Biochemist: The target is a bacterial DUF2250 domain-containing protein: MRKLTPSERSILDRLIFPESFDVIQEETELAYGELRDDIINLMNSRLIEVVESEQSPKNSIQWFDSDNIKESTYRITKSGIKHMKQVKR

The starting antibody Fv, with heavy (HC) and light (LC) chains each numbered sequentially, is: VH: QVQLQQSGPRLVRPSQTLSLTCAISGDSITSEDYYWSWIRQSPSRGLEWLGRTDAAGGASNDYAVSVKSRITVNPDTSRNQFTLQLNSVTPEDTALYYCAREVLEPDIYYIDYWGQGTLVTVSS VL: QSALTQPASVSGSPGQSITISCTGTSSNPGVREAATWYQQHPDKAPKVLLYYVSKRASGVSSRFSGSKSGNTASLTISGLQAEDQADYHCSSLLNISTWVFGGGTKLTVL

Predicted starting complex, target first:
Amino acid sequence: MRKLTPSERSILDRLIFPESFDVIQEETELAYGELRDDIINLMNSRLIEVVESEQSPKNSIQWFDSDNIKESTYRITKSGIKHMKQVKR
Amino acid sequence: QVQLQQSGPRLVRPSQTLSLTCAISGDSITSEDYYWSWIRQSPSRGLEWLGRTDAAGGASNDYAVSVKSRITVNPDTSRNQFTLQLNSVTPEDTALYYCAREVLEPDIYYIDYWGQGTLVTVSS
Amino acid sequence: QSALTQPASVSGSPGQSITISCTGTSSNPGVREAATWYQQHPDKAPKVLLYYVSKRASGVSSRFSGSKSGNTASLTISGLQAEDQADYHCSSLLNISTWVFGGGTKLTVL
Repeated sequence: MRKLTPSERSILDRLIFPESFDVIQEETELAYGELRDDIINLMNSRLIEVVESEQSPKNSIQWFDSDNIKESTYRITKSGIKHMKQVKR
Repeated sequence: QVQLQQSGPRLVRPSQTLSLTCAISGDSITSEDYYWSWIRQSPSRGLEWLGRTDAAGGASNDYAVSVKSRITVNPDTSRNQFTLQLNSVTPEDTALYYCAREVLEPDIYYIDYWGQGTLVTVSS
Repeated sequence: QSALTQPASVSGSPGQSITISCTGTSSNPGVREAATWYQQHPDKAPKVLLYYVSKRASGVSSRFSGSKSGNTASLTISGLQAEDQADYHCSSLLNISTWVFGGGTKLTVL
């Protein structure tokens, strides 16, 4: 189980409910590239997921790739919540 | 069923430490699905979440900014209980104190079990 | 002052519907996505009514419903009854690490 970076913890901390990329960026104050890389790493670790929201169900994408990262809405997974509870191993 | 039973002194002098204990029955403090928290209530400020512990992951704790410098929440896994320690109290810390269990999962966020409450008065 | 704003009191007559609001700021989006409502009778601990804006906790009457608009969550009690007289608290997560509460609303049933 890998250690979370400070920026990754900041992102997960905001994702107890679904948030768009732009809202996450505003809330964390991360630069685009830093946030993009963190989202990719968190997705690959399955600590966050792409979700369909009531506001844009037809544009929601269950499959994630780098071409739609800015257009997606994310939420923390159960694994992500448990990861946040754990200290450095 | 899950029950949270509080104990501790009800009168504390200013500048001293407020200490309360919450004993858990019907569940384990080490359950991975929960946080264990302290919340207080006063007429002037209403409900205030103070902080929490997660004993499952080695005492990962979060505290409210307003009390962060003075608060400690300590799990005791062998006794299945947790404590509140609030240092350097003033009369502004007079309140009804609750211990509680937090449910925190995707789409499920609330405090489902509360202790009976302990009215703590801080006065000289 | 509270991070979430509620009216201090509301009142209604038996059989009517009432609504209690809970308003956050634009920097606190949790209220519109994750508002949680508690009922508290005198001398008792709070009891959860609704979570995730509109989902009813187990055993809660369908007379209690929730909704959202902008940064405001609302609790509606239909068919008001004498036992609904209580304090009502909204709460939300600022983030996974921090809860905030509204100032509470005293409901009087006339």

Structural biologist: All structures and outcomes here are computed predictions, untested by experiment.

Biochemist: What does asparagine in place of LC Ser97 do?

Structural biologist: The serine hydrogen-bonds to target Asp13. Computed binding is about the same, so the starting design remains our baseline. Asparagine bonds to target Lys85 instead, perhaps an even trade.

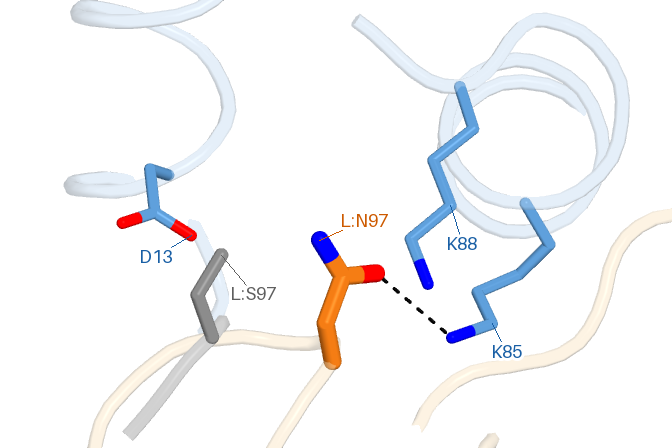
Asparagine (orange) in place of LC Ser97 (gray), with target Asp13, Lys85 and Lys88 in blue. These views use one predicted model apiece and draw its polar contacts as dashes; the text goes by what most predictions agree on, which may be fewer bonds.

Biochemist: And lysine in place of LC Pro29?

Structural biologist: The proline has no consistent contact with the target. This variant is a better predicted binder and becomes the baseline. Lysine lies against target Phe17 and forms salt bridges with target Glu19 and Glu27, so its positive charge probably suits this acidic patch.

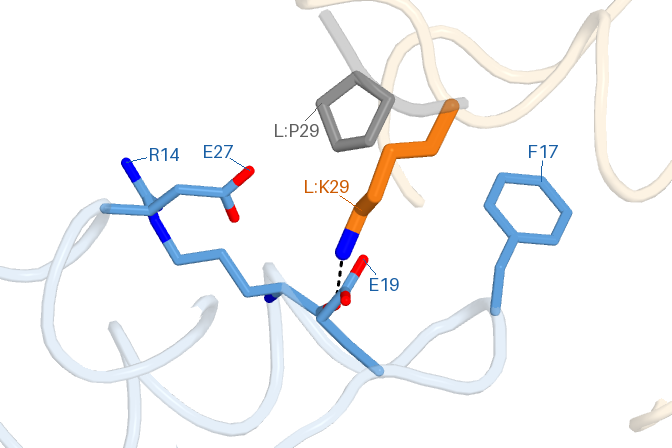
Lysine in place of LC Pro29, with target Phe17, Glu19 and Glu27.

Biochemist: What about glutamate in place of HC Pro106?

Structural biologist: This CDR-H3 proline nestles against target Arg75, Thr77, Lys78 and Ile81. Computed binding goes down sharply, and proline stays. The model cannot place the variant reliably, but burying a charge beside target Ile81 may be costly, despite the basic residues nearby.

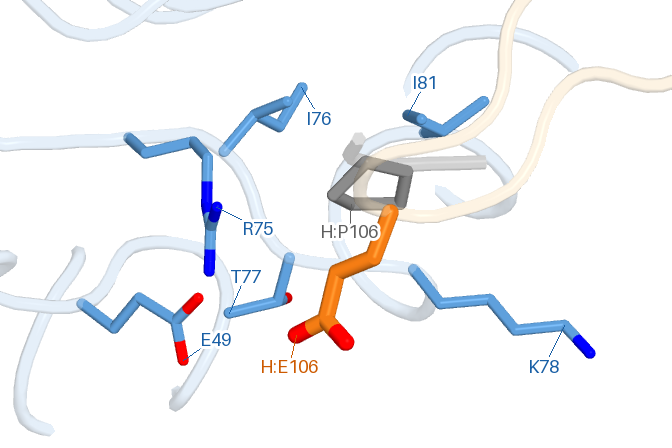
Glutamate in place of HC Pro106, overlaid on the baseline pose, with target Arg75, Thr77, Lys78 and Ile81.

Biochemist: How does aspartate in place of LC Glu33 fare?

Structural biologist: The glutamate, in CDR-L1, rests on target Phe17. The variant is a poorer predicted binder and is dropped. Aspartate only grazes target Phe17 and Pro18, and the binder shifts. Since the charge is unchanged, lost reach is the likely cause.

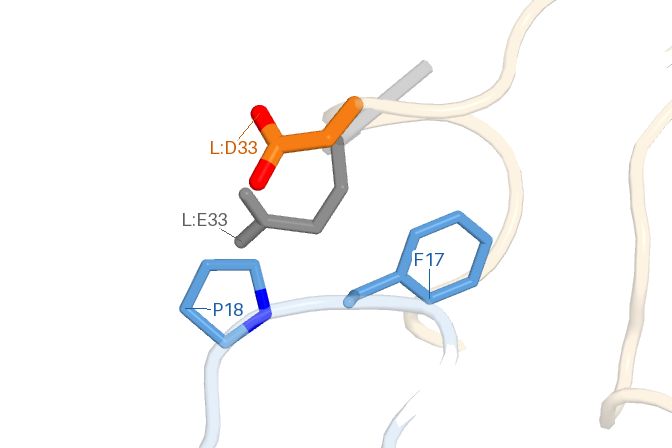
Aspartate in place of LC Glu33, with target Phe17 and Pro18.

Biochemist: Suppose we combine asparagine in place of HC Ser60, phenylalanine in place of HC Tyr109 and arginine in place of LC Asn95?

Structural biologist: The serine shares a backbone hydrogen bond with target Lys85. The tyrosine bonds to the backbone of target Ile16 and touches target Phe17 and Ile81, while LC Asn95 skims target Asp13 and Ile16. Computed binding goes up, and all three mutations are kept.

In a shifted pose, HC Phe109 covers target Ile16 and Phe17, and HC Asn60 makes only glancing contacts. LC Arg95 forms a salt bridge with target Asp13, though it also meets the like-charged target Arg14. The bridge and the nonpolar packing may both help, but their effects cannot be separated.

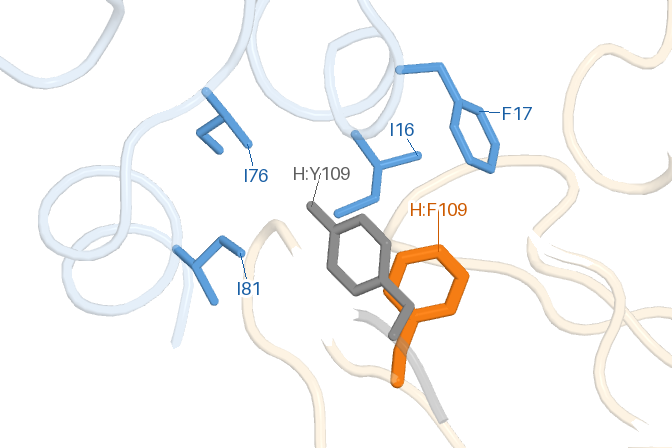
Phenylalanine in place of HC Tyr109, with target Ile16, Phe17 and Ile81.

Biochemist: What happens with valine in place of HC Glu105?

Structural biologist: The glutamate forms a salt bridge with target Lys78. By the model, the variant is far less likely to bind, so glutamate stays. Valine hardly reaches target Lys78 or Ile81, and losing the charge pair probably explains the drop.

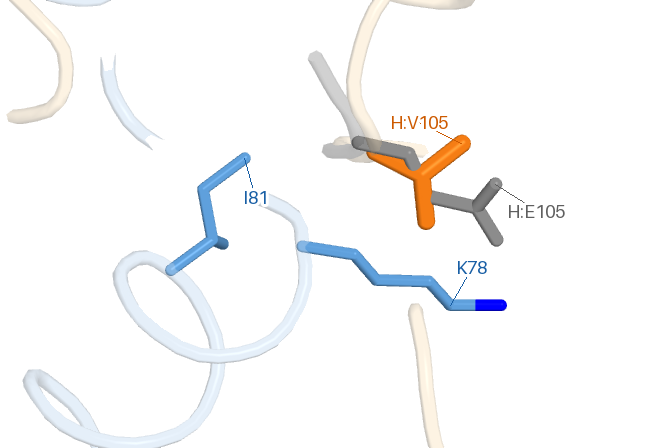
Valine in place of HC Glu105, with target Lys78 and Ile81.

Biochemist: And tyrosine in place of HC Asp54?

Structural biologist: This CDR-H2 aspartate just brushes target Lys85. Tyrosine gives a better predicted binder, the new baseline. It lies against that lysine, while HC Asn60 gains hydrogen bonds to the backbone of target Met84 and Lys85. A broad ring plausibly suits the lysine's long hydrocarbon stem.

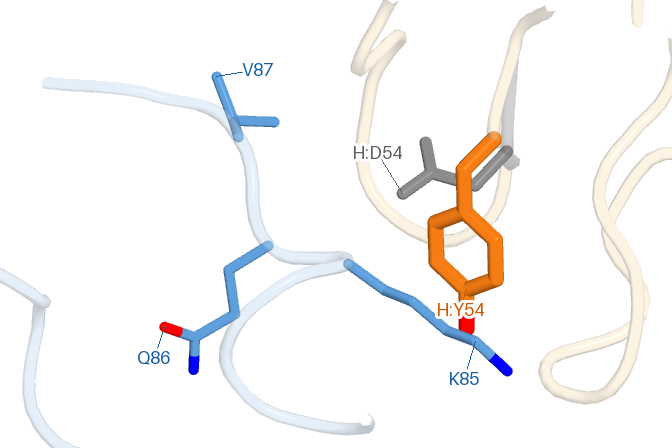
Tyrosine in place of HC Asp54, with target Lys85, Gln86 and Val87.

Biochemist: What about leucine in place of HC Pro106, with phenylalanine in place of HC Ile111?

Structural biologist: The proline now touches target Lys78 and Ile81, and its backbone bonds to target Arg75. The isoleucine has no lasting target contact. Computed binding rises, and both mutations carry forward.

Leucine keeps those contacts and adds packing against target Arg75 and Ile76, while HC Glu105 gains a salt bridge with target Lys85. Fuller packing is a plausible reason, though HC Phe111, also without a stable contact, could contribute indirectly.

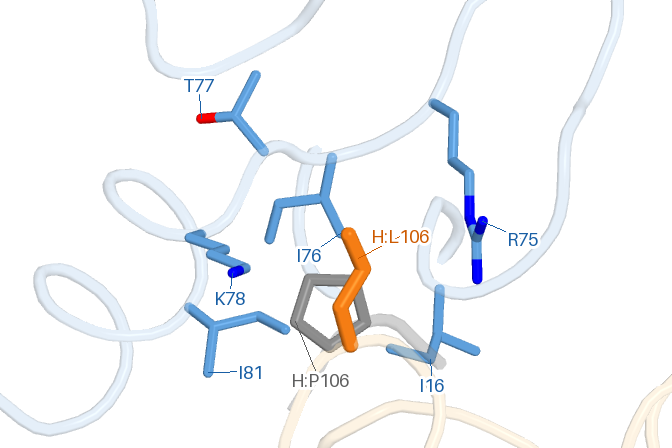
Leucine in place of HC Pro106, with target Arg75, Ile76, Lys78 and Ile81.

Biochemist: What comes of phenylalanine in place of LC Ile96?

Structural biologist: This CDR-L3 isoleucine holds target Asp13 through its backbone and sits among target Ile16, Ile76 and Met84. Predicted binding hardly moves, so isoleucine stays. Phenylalanine keeps the backbone bonds and exchanges target Ile76 for Ile81, suggesting that either hydrophobic side chain fits.

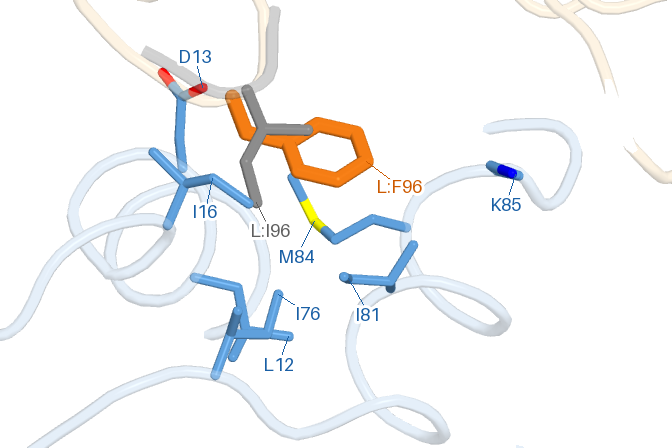
Phenylalanine in place of LC Ile96, with target Asp13, Ile16, Ile76, Ile81 and Met84.

Biochemist: And isoleucine in place of HC Leu106, with proline in place of LC Lys29?

Structural biologist: The leucine contacts target Arg75, Ile76, Lys78 and Ile81, and the lysine pairs with target Glu19. The variant is about as likely to bind, by the model, and the baseline stands. Isoleucine meets target Ile76, Thr77 and Ile81, while proline gives up the salt bridge. Given lysine's earlier benefit, the contacts don't explain the tie.

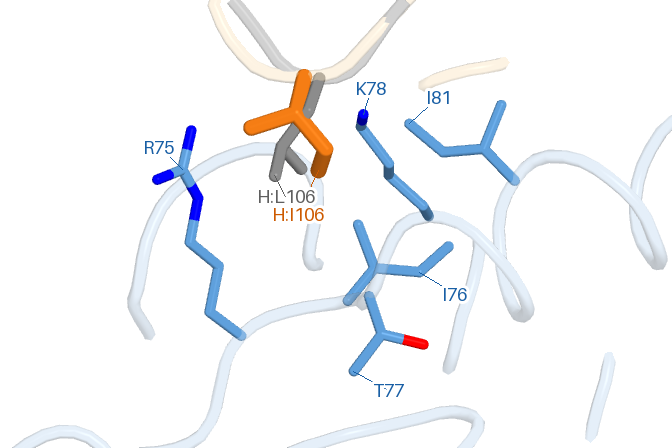
Isoleucine in place of HC Leu106, with target Arg75, Ile76, Thr77 and Ile81.

Biochemist: How about phenylalanine in place of HC Tyr54, valine in place of HC Gly57 and leucine in place of HC Phe109?

Structural biologist: On the target, the tyrosine touches Lys85, the glycine grazes Val87, and the old phenylalanine covers Ile16 and Phe17. Computed binding is essentially level, and none is kept. HC Phe54 meets target Lys85 and Gln86, HC Val57 skims target Gln86 and Lys88, and HC Leu109 retains target Phe17. Small gains and losses may cancel.

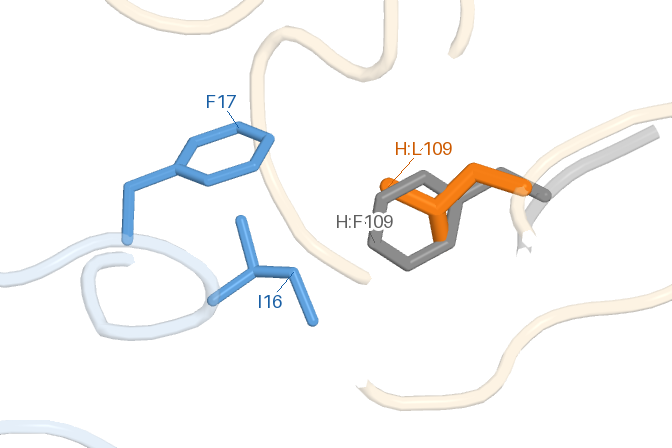
Leucine in place of HC Phe109, with target Ile16 and Phe17.

Biochemist: What of threonine in place of HC Asn60, aspartate in place of HC Glu102 and serine in place of LC Ala34?

Structural biologist: The asparagine hydrogen-bonds to target Lys88 and the backbone of target Met84, Lys85 and Gln86. The glutamate has no regular target partner, and the alanine touches target Phe17. Computed binding goes down, so the baseline is unchanged.

Threonine keeps only the bond to target Lys85, aspartate still lacks a partner, and serine still touches target Phe17. The thinner hydrogen-bond network is the likeliest cause, although this variant does not isolate it.

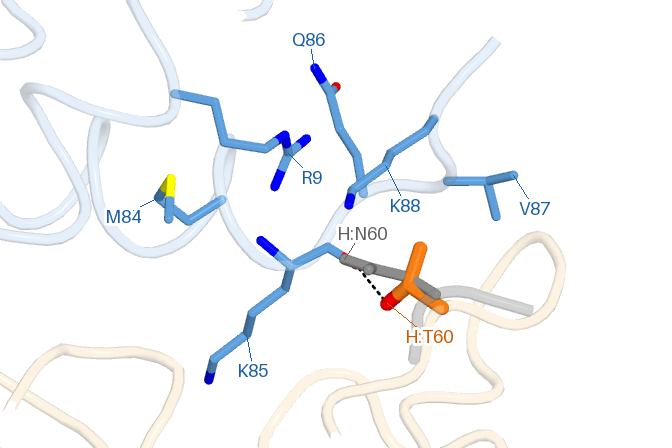
Threonine in place of HC Asn60, with target Met84, Lys85, Gln86 and Lys88.

Biochemist: And threonine in place of HC Tyr35?

Structural biologist: This CDR-H1 tyrosine leans on target Lys85. The variant is a comparable predicted binder and is not adopted. Threonine scarcely reaches the lysine, and HC Asn60 loses its bonds to the target backbone. A new bond from the HC Leu104 backbone to target Lys85 may compensate.

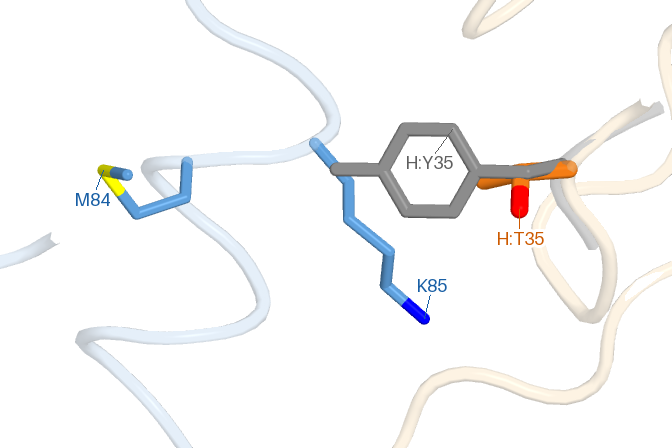
Threonine in place of HC Tyr35, with target Met84 and Lys85.

Biochemist: What about glutamine in place of HC Asp33, with tyrosine in place of LC Arg95?

Structural biologist: The aspartate brushes target Lys85, and the arginine pairs with target Asp13 beside target Arg14. Computed binding changes little, and neither is kept. Glutamine remains marginal, while tyrosine lies against both of arginine's neighbours. Losing an attraction and a repulsion together may even out.

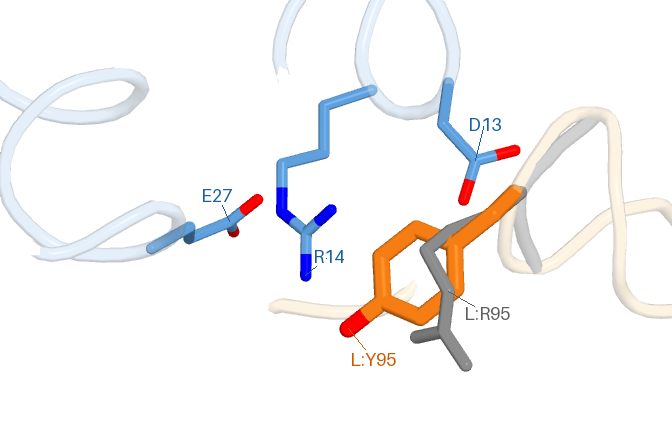
Tyrosine in place of LC Arg95, with target Asp13 and Arg14.

Biochemist: And leucine in place of HC Tyr35?

Structural biologist: Again, the tyrosine rests on target Lys85. The model finds binding about equally likely, so tyrosine stays. Leucine makes only faint contact, with the same exchange of hydrogen bonds seen for threonine, so the ring appears dispensable.

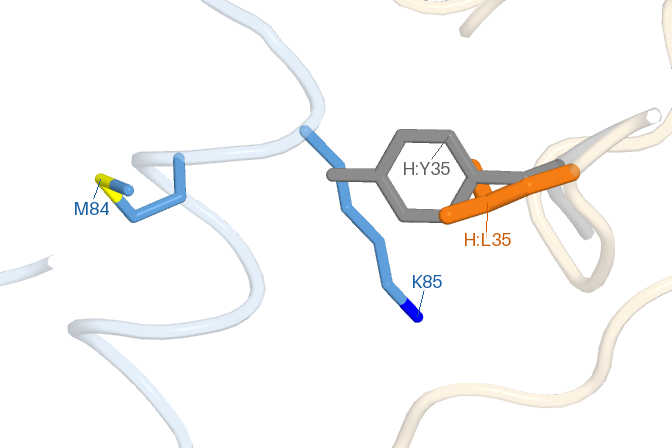
Leucine in place of HC Tyr35, with target Met84 and Lys85.

Biochemist: Which design is best overall?

Structural biologist: The one carrying HC Tyr54, Asn60, Leu106, Phe109 and Phe111 with LC Lys29 and Arg95. It is a far better predicted binder than the start, with a confidently modelled interface: VH: QVQLQQSGPRLVRPSQTLSLTCAISGDSITSEDYYWSWIRQSPSRGLEWLGRTYAAGGANNDYAVSVKSRITVNPDTSRNQFTLQLNSVTPEDTALYYCAREVLELDIFYFDYWGQGTLVTVSS VL: QSALTQPASVSGSPGQSITISCTGTSSNKGVREAATWYQQHPDKAPKVLLYYVSKRASGVSSRFSGSKSGNTASLTISGLQAEDQADYHCSSLLRISTWVFGGGTKLTVL

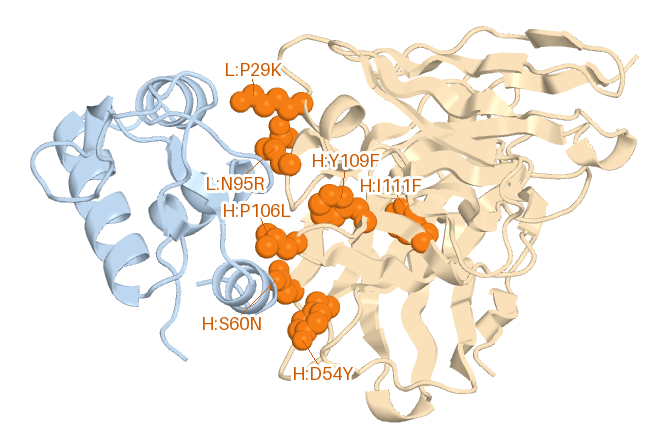
The whole complex, with the target pale blue, the binder pale orange and side chains that differ from the start as orange spheres.

Biochemist: So what does this target want from a binder?

Structural biologist: The predictions favor hydrophobic side chains at HC 106, HC 109 and LC 96, covering target Ile16, Phe17, Ile76, Ile81 and Met84, with some freedom of shape. Around them they favor matched charges: HC Glu105 near target Lys78 or Lys85, HC Asp107 at target Arg75 and, less certainly, LC Lys29 at target Glu19. They also favor an aromatic ring at HC 54 against target Lys85, CDR-L3 hydrogen bonds to target Asp13, and probably asparagine at HC 60 along the target backbone.

They argue against glutamate at HC 106, trading the charge at HC 105 for a small nonpolar side chain, and shortening LC Glu33 where it reaches target Phe17.